User: The target is the BCCIP homolog from Autobranchia.
Target sequence: MASKKKRVEDVETAEQMSDQSDGEDMEDETEMEVNEEIQVDFEARVPEGSDFHGIRTLLQQLFLKANINLSEMTDIIISQGKVGSVVKQSYIPEEDEDDEDMAEDDPVLAVTSVINVTDKKDMECVKQVRSLLVSQCQKCGGDGRFSKVLNDGDHHVGLLVSERYINIPPQISVPMFESLLKEVEKCKSKKMKYDFAYYILICKTYRQKGQKDSPLFYTNAEEEFLKEVSEVSFQYSVQAERDTVVAGSWDAEDQFEAFRTVLLIPADKLQHGVEKIKTELATT
Starting binder: MSDKDSEKISLRMTKEDLRLLKMMAKNNDKESYKPIIEILKELAKDPKGRKKYELMIFNIKQYL

Advisor: All structures and binding changes here are computed predictions, not measurements.

User: The first candidate is L20M+Q62G. Binder L20 grazes target N167, and Q62, in the third helix, rests on target A258. What happens?

Advisor: The calculation disfavors it. M20 still only grazes N167, while G62 gives up the A258 contact. Glycine has no side chain to pack and tends to loosen helices, which may explain the loss.

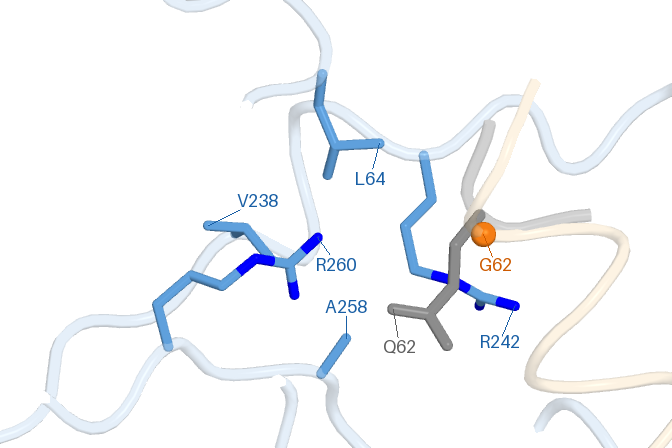
Q62G near target A258 and R242, with the old side chain gray, the new one orange and target residues blue. In every panel, a dashed line is a polar contact in that particular model; the text follows the consensus of the predictions, so the two can differ.

User: What about Q62E+Y63Q, where Q62 touches target A258 and Y63 lies against target Q61?

Advisor: This is predicted to weaken binding. E62 forms a salt bridge with target R260, and Q63 hydrogen-bonds to target Q61. These polar links may not repay the lost A258 contact and aromatic ring.

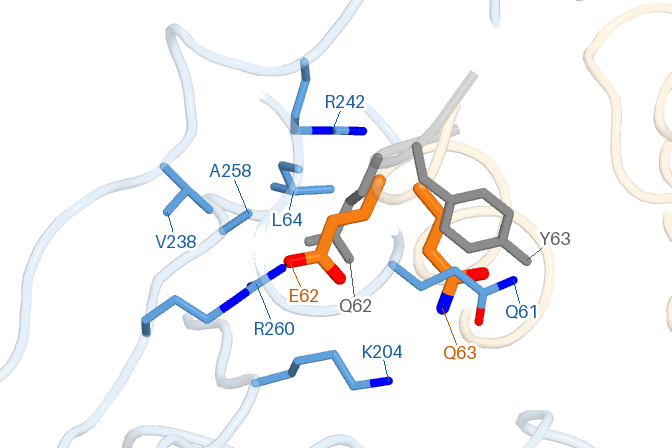
Q62E+Y63Q with target Q61, R242, A258 and R260.

User: L18A+Q62E also changes the A258 partner, along with a first-helix leucine that sits on target V40. How does it fare?

Advisor: It is strongly disfavored by the calculation. E62 pairs with target R242 and R260, but A18 hardly reaches V40. The previous candidate also carries Q62E and suffers less, so lost hydrophobic bulk at 18 is a likely contributor.

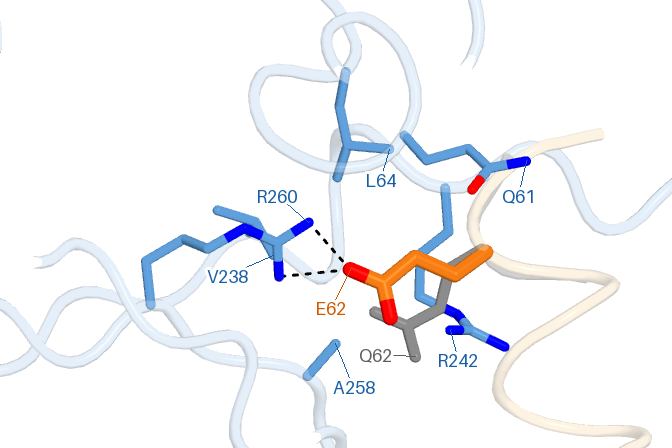
Q62E beside target L64, R242 and R260.

User: Next is E16D+K30R+K41F+N59H. E16 brushes target V34, K30 has no lasting partner, K41 touches target W250, and N59 meets target I166.

Advisor: Predicted binding is essentially unchanged, so the starting design remains the current lead. H59 adds target Y206 and T219, while the other mutated positions keep similar contacts. Binder I57 and K61 lose packing on target E253, perhaps offsetting any gain.

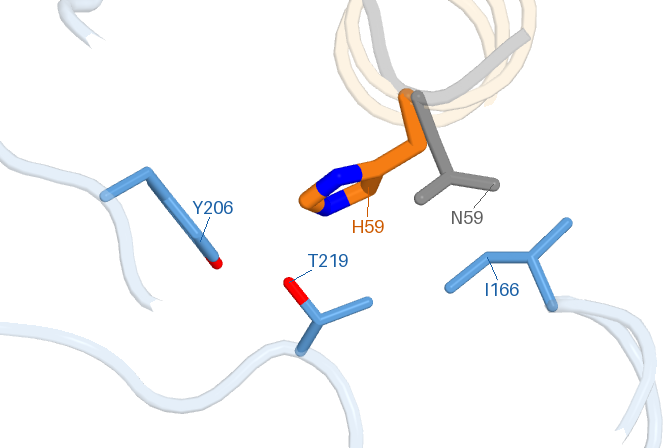
N59H among target I166, Y206 and T219.

User: And D17E+I37T? D17 skims target N167, and I37, in the second helix, makes no consistent target contact.

Advisor: The pair is predicted to weaken binding sharply. E17 gains a backbone hydrogen bond with N167, while binder M13 loses target P169. The contacts hardly explain so large a drop; I37 might support the binder's own fold.

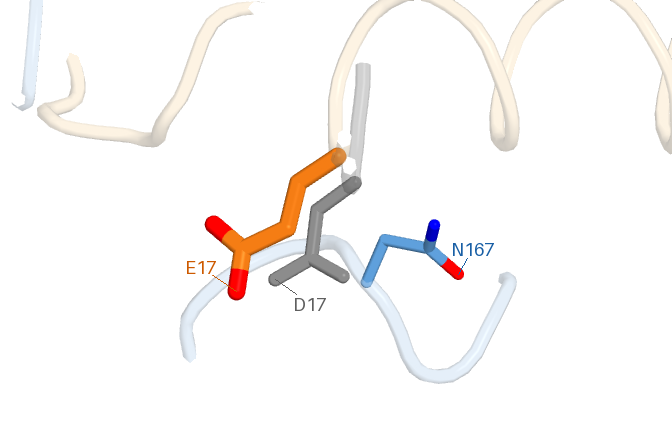
D17E next to target N167.

User: Consider I9K+S10K+R12K+M56A. On the binder's strand, I9 touches target I172 and P175, S10 hydrogen-bonds to target D41, and R12 forms a salt bridge with target E37. M56 contacts target I166.

Advisor: The calculation heavily disfavors this set. K9 loses P175, K10 and K12 lose those polar bonds, and A56 scarcely reaches I166. Adding lysines beside acidic residues apparently cannot replace well-fitted contacts, though no single mutation can be blamed.

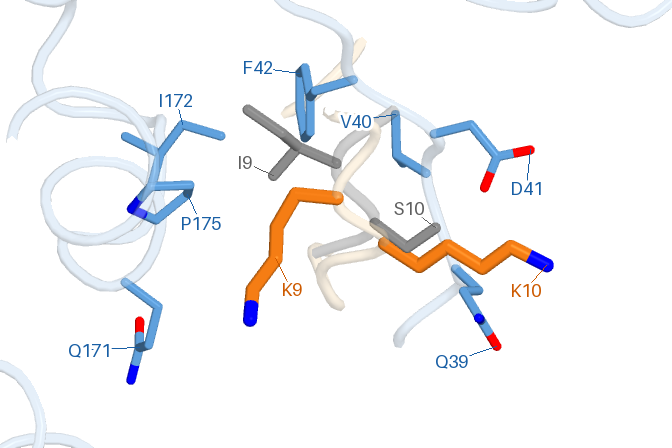
I9K+S10K near target D41, F42, I172 and P175.

User: How about L11I+N59Y? L11 bonds to the backbone of target V40 and nestles among F42, P169, Q171 and I172, while N59 touches target I166.

Advisor: This is predicted to strengthen binding, and it becomes the current lead. I11 keeps the same partners, and its branched side chain suits a strand. Y59 spreads across target I166, K204 and T219 and hydrogen-bonds to target Q61. That broader footprint is a plausible cause, but either mutation could contribute.

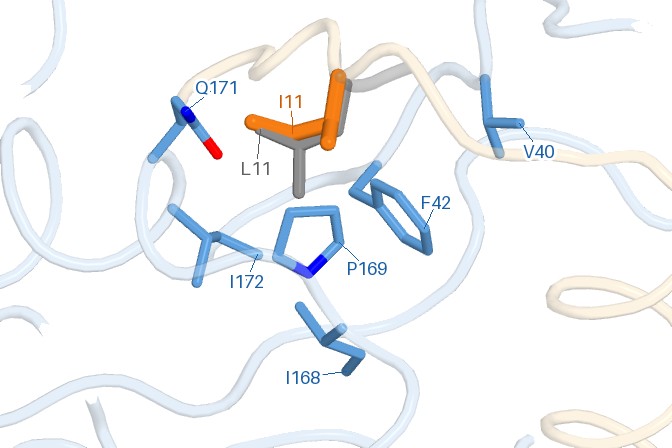
L11I amid target V40, F42, P169 and I172.

User: On that design, what does D5L+E7D+I11E+M24I do? D5 grazes target A44 and V46, E7 hydrogen-bonds to target A44 and S179, I11 occupies the target's F42 pocket, and M24 touches target Y165.

Advisor: Predicted binding weakens greatly. L5 gains packing and I24 keeps Y165, but D7 loses both hydrogen bonds, and E11 leaves F42 and I172. A charge in that oily pocket is probably costly, as is fraying the strand pairing.

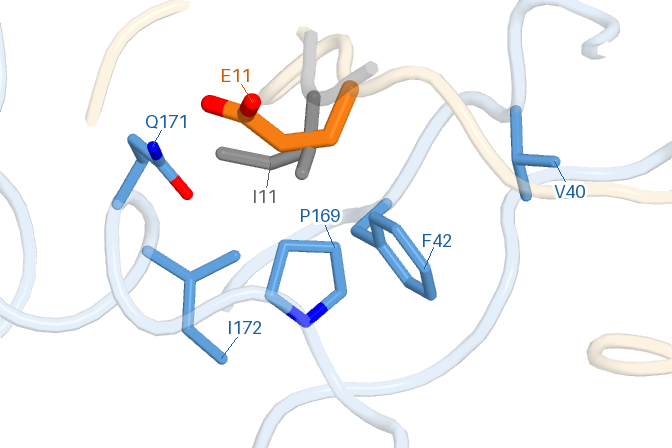
I11E with target F42, P169, Q171 and I172.

User: Then comes I9M+K15N+K61E+Q62E. I9 touches target P175, K15 and K61 form salt bridges with target E36 and E253 respectively, and Q62 meets target A258.

Advisor: It is strongly disfavored in the calculation, even though M9 packs more widely. N15 loses the E36 bridge and backbone bonds to target V34 and E36. E61 pairs with target R242 but sits near the like-charged E253, and E62 again trades A258 for R260. Removing lysines from these acidic surroundings may outweigh the gains.

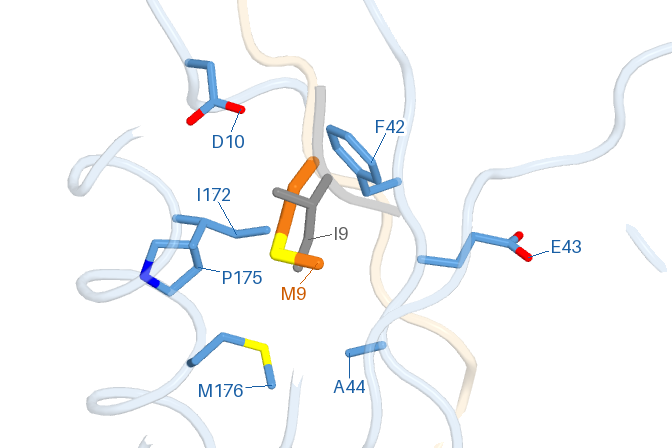
I9M against target F42, I172, P175 and M176.

User: What of K8F+L21Q+K51V+F58Y? K8 and K51 only brush the target. L21 lies against target F42, L109 and Y165, and F58 against target Y206, F256 and A258.

Advisor: A large weakening of binding is predicted. F8 picks up target E43 and V51 has no stable partner. Q21 loses F42 and Y165, and Y58 loses Y206, suggesting that both sites prefer side chains without polar groups.

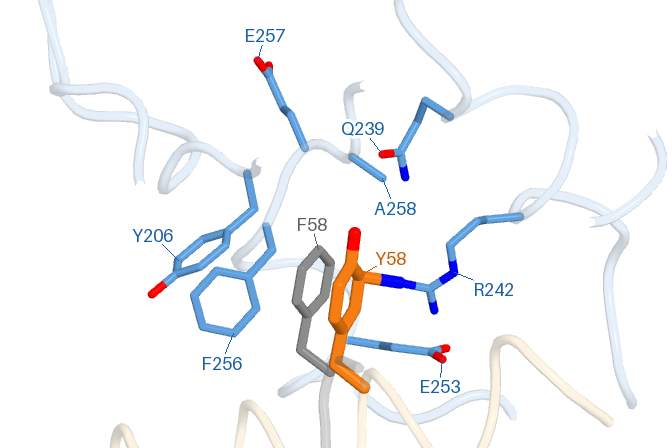
F58Y near target Y206, R242, F256 and A258.

User: In I11Q+A25L, I11 starts in the pocket of target F42 and I172, and A25 against target P107 and Y165. What is the result?

Advisor: The calculation disfavors the pair. Q11 loses I172. L25 reaches target L109, but binder L18 and L21 come away from target V40 and F42. The amide may suit the pocket poorly, and the bulkier leucine may prop the helix away.

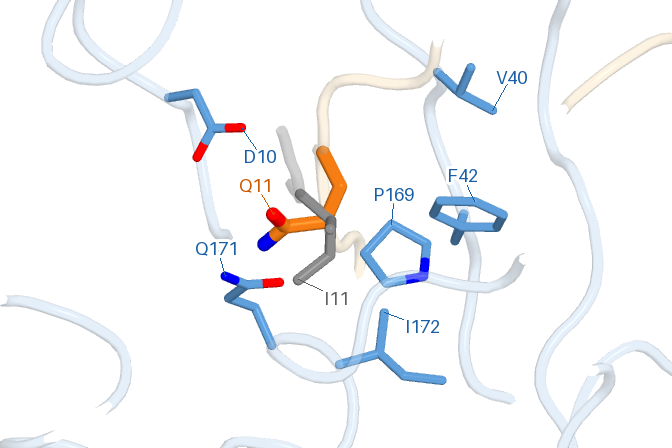
I11Q with target F42, P169, Q171 and I172.

User: And D5P+K8E+E16V+L64Q? D5 and K8 make glancing contacts, E16 packs and backbone-bonds with target V34, and binder L64 has no regular partner.

Advisor: Binding is predicted to weaken. P5 and Q64 make no steady contact, and E8 lands near target D41, where repulsion is likely. V16 touches target E33 and V34 but loses the backbone bond, which may add to the cost.

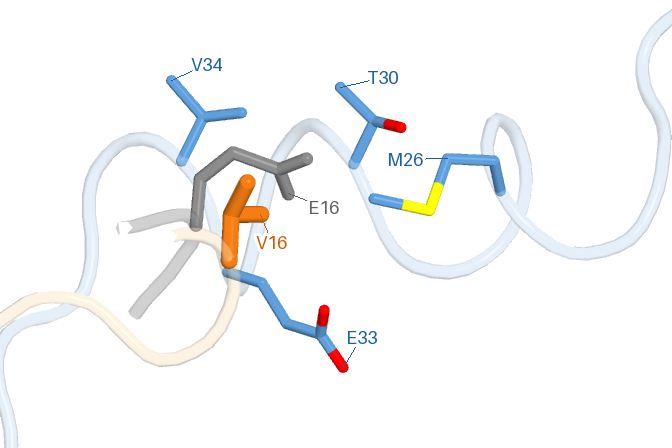
E16V beside target E33 and V34.

User: What about E7I+F58I? E7 hydrogen-bonds to target A44 and S179, and F58 covers target Y206, F256, E257 and A258.

Advisor: This one is heavily disfavored by the calculation. I7 keeps the backbone bond to A44 but loses S179. I58 retains only F256 from that patch, while adding target E253. Isoleucine probably replaces neither the polar tip nor the flat ring.

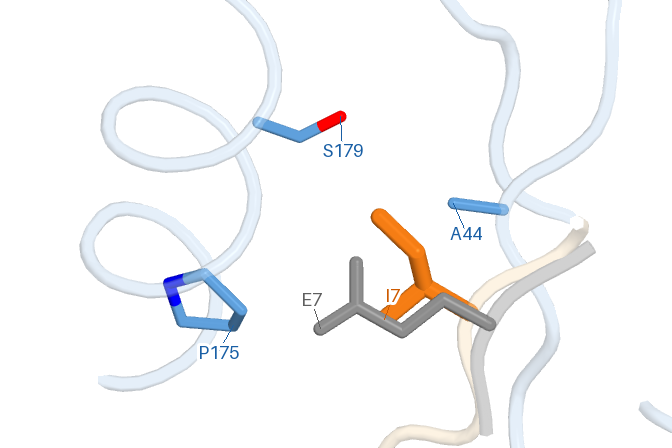
E7I near target A44, P175 and S179.

User: Next is I11L+L20N+A25S+Y59D. I11 fills the target's F42 pocket, L20 grazes target N167, A25 meets target P107 and Y165, and Y59 spans target Q61, I166, K204 and T219.

Advisor: It is predicted to weaken binding considerably. Positions 11, 20 and 25 keep their partners, but D59 holds only I166. Losing the tyrosine's reach is a likely factor, and asparagine and serine may also destabilize the first helix.

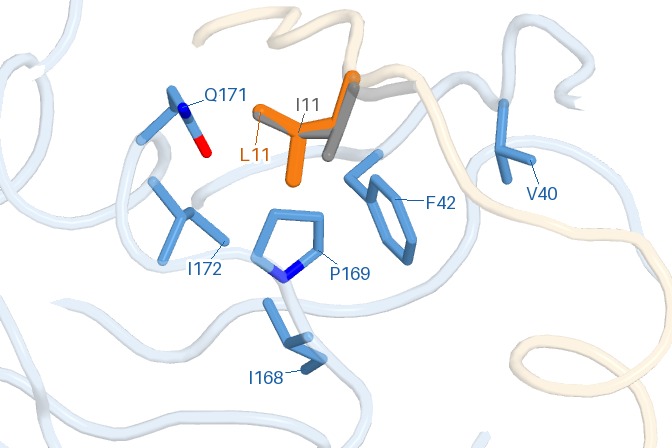
I11L amid target V40, F42, P169 and I172.

User: How does E16W+K26R compare? E16 sits on target V34, and K26 barely reaches target D99.

Advisor: The calculation disfavors it relative to the current lead. W16 finds no new partner, and R26 has no lasting contact. Binder Y59 shifts from target Q61 and K204 toward Y206, but the contacts offer no clear explanation.

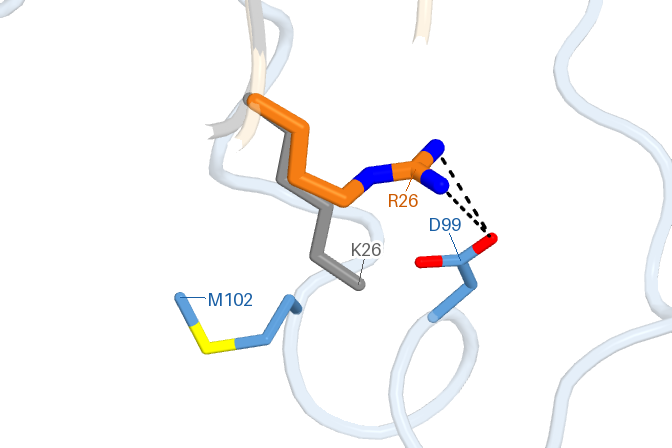
K26R near target D99 and M102.

User: What happens with I9V+K15Q+L18M+L20E? I9 touches target P175, K15 engages target V34 and E36, L18 rests on target V40, and L20 skims target N167.

Advisor: Predicted binding weakens markedly. M18 adds target F42 and Q89, and E20 stays peripheral, but V9 loses P175 and Q15 loses V34 and E36. As with K15N, the missing lysine may matter, though neither candidate isolates it.

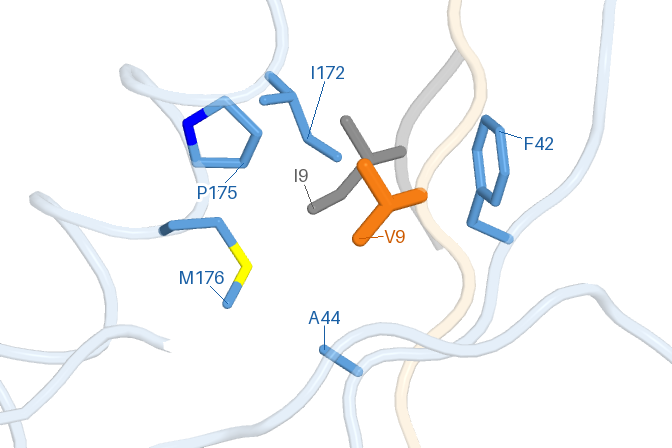
I9V with target F42, I172 and P175.

User: And R12T+E16M+D46I+G49K? R12 forms a salt bridge with target E37, E16 contacts target V34, and the loop residues D46 and G49 have no steady partners.

Advisor: The calculation favors this candidate, which becomes the current lead. T12 still touches E37, without the salt bridge. M16, I46 and K49 gather around V34, with K49 hydrogen-bonding to its backbone, and binder R19 gains a salt bridge with target E33. Enclosing the valine and removing acids near this acidic stretch plausibly help, though the mutations share the credit.

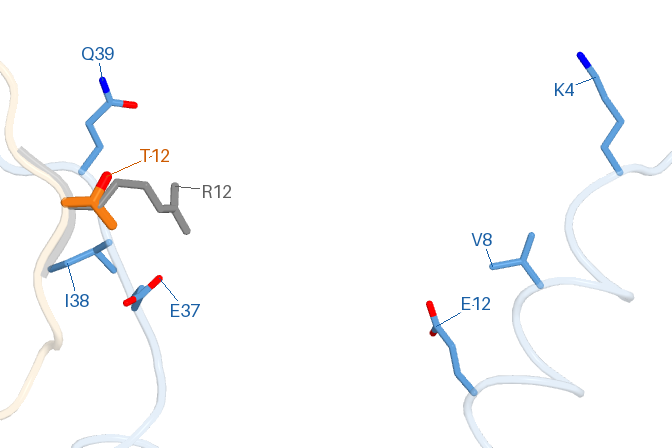
R12T beside target E37, I38 and Q39.

User: Which design is best overall, and what does this target want?

Advisor: The best predicted binder carries L11I+N59Y and R12T+E16M+D46I+G49K: MSDKDSEKISITMTKMDLRLLKMMAKNNDKESYKPIIEILKELAKIPKKRKKYELMIFYIKQYL

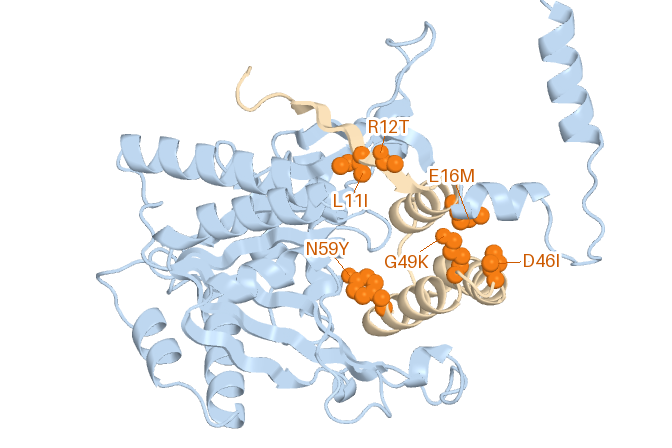
The final complex, with the target pale blue, the binder pale orange and side chains that differ from the start as orange spheres.

The predictions favor a binder strand that pairs with target I38 through A44, with E7 bonding to target S179, I9 on target P175 and a hydrophobic I11 against target F42 and I172. In the first helix, they favor K15 near target E36, leucines at 18 and 21 on the target's V40 and F42 surface, and a small alanine at 25. The third helix is best modelled with F58 against target Y206 and F256, Y59 across target I166 and K204, K61 near target E253, and Q62 on target A258. Binder M16, I46 and K49 supply nonpolar surface around target V34.

Candidates fare worse in the calculation when they put polar groups at binder positions 9, 11 or 21, shrink L18, replace F58, K15 or Q62, or place acids beside the target's acids. Because every candidate combines mutations, these preferences for individual positions remain inferences.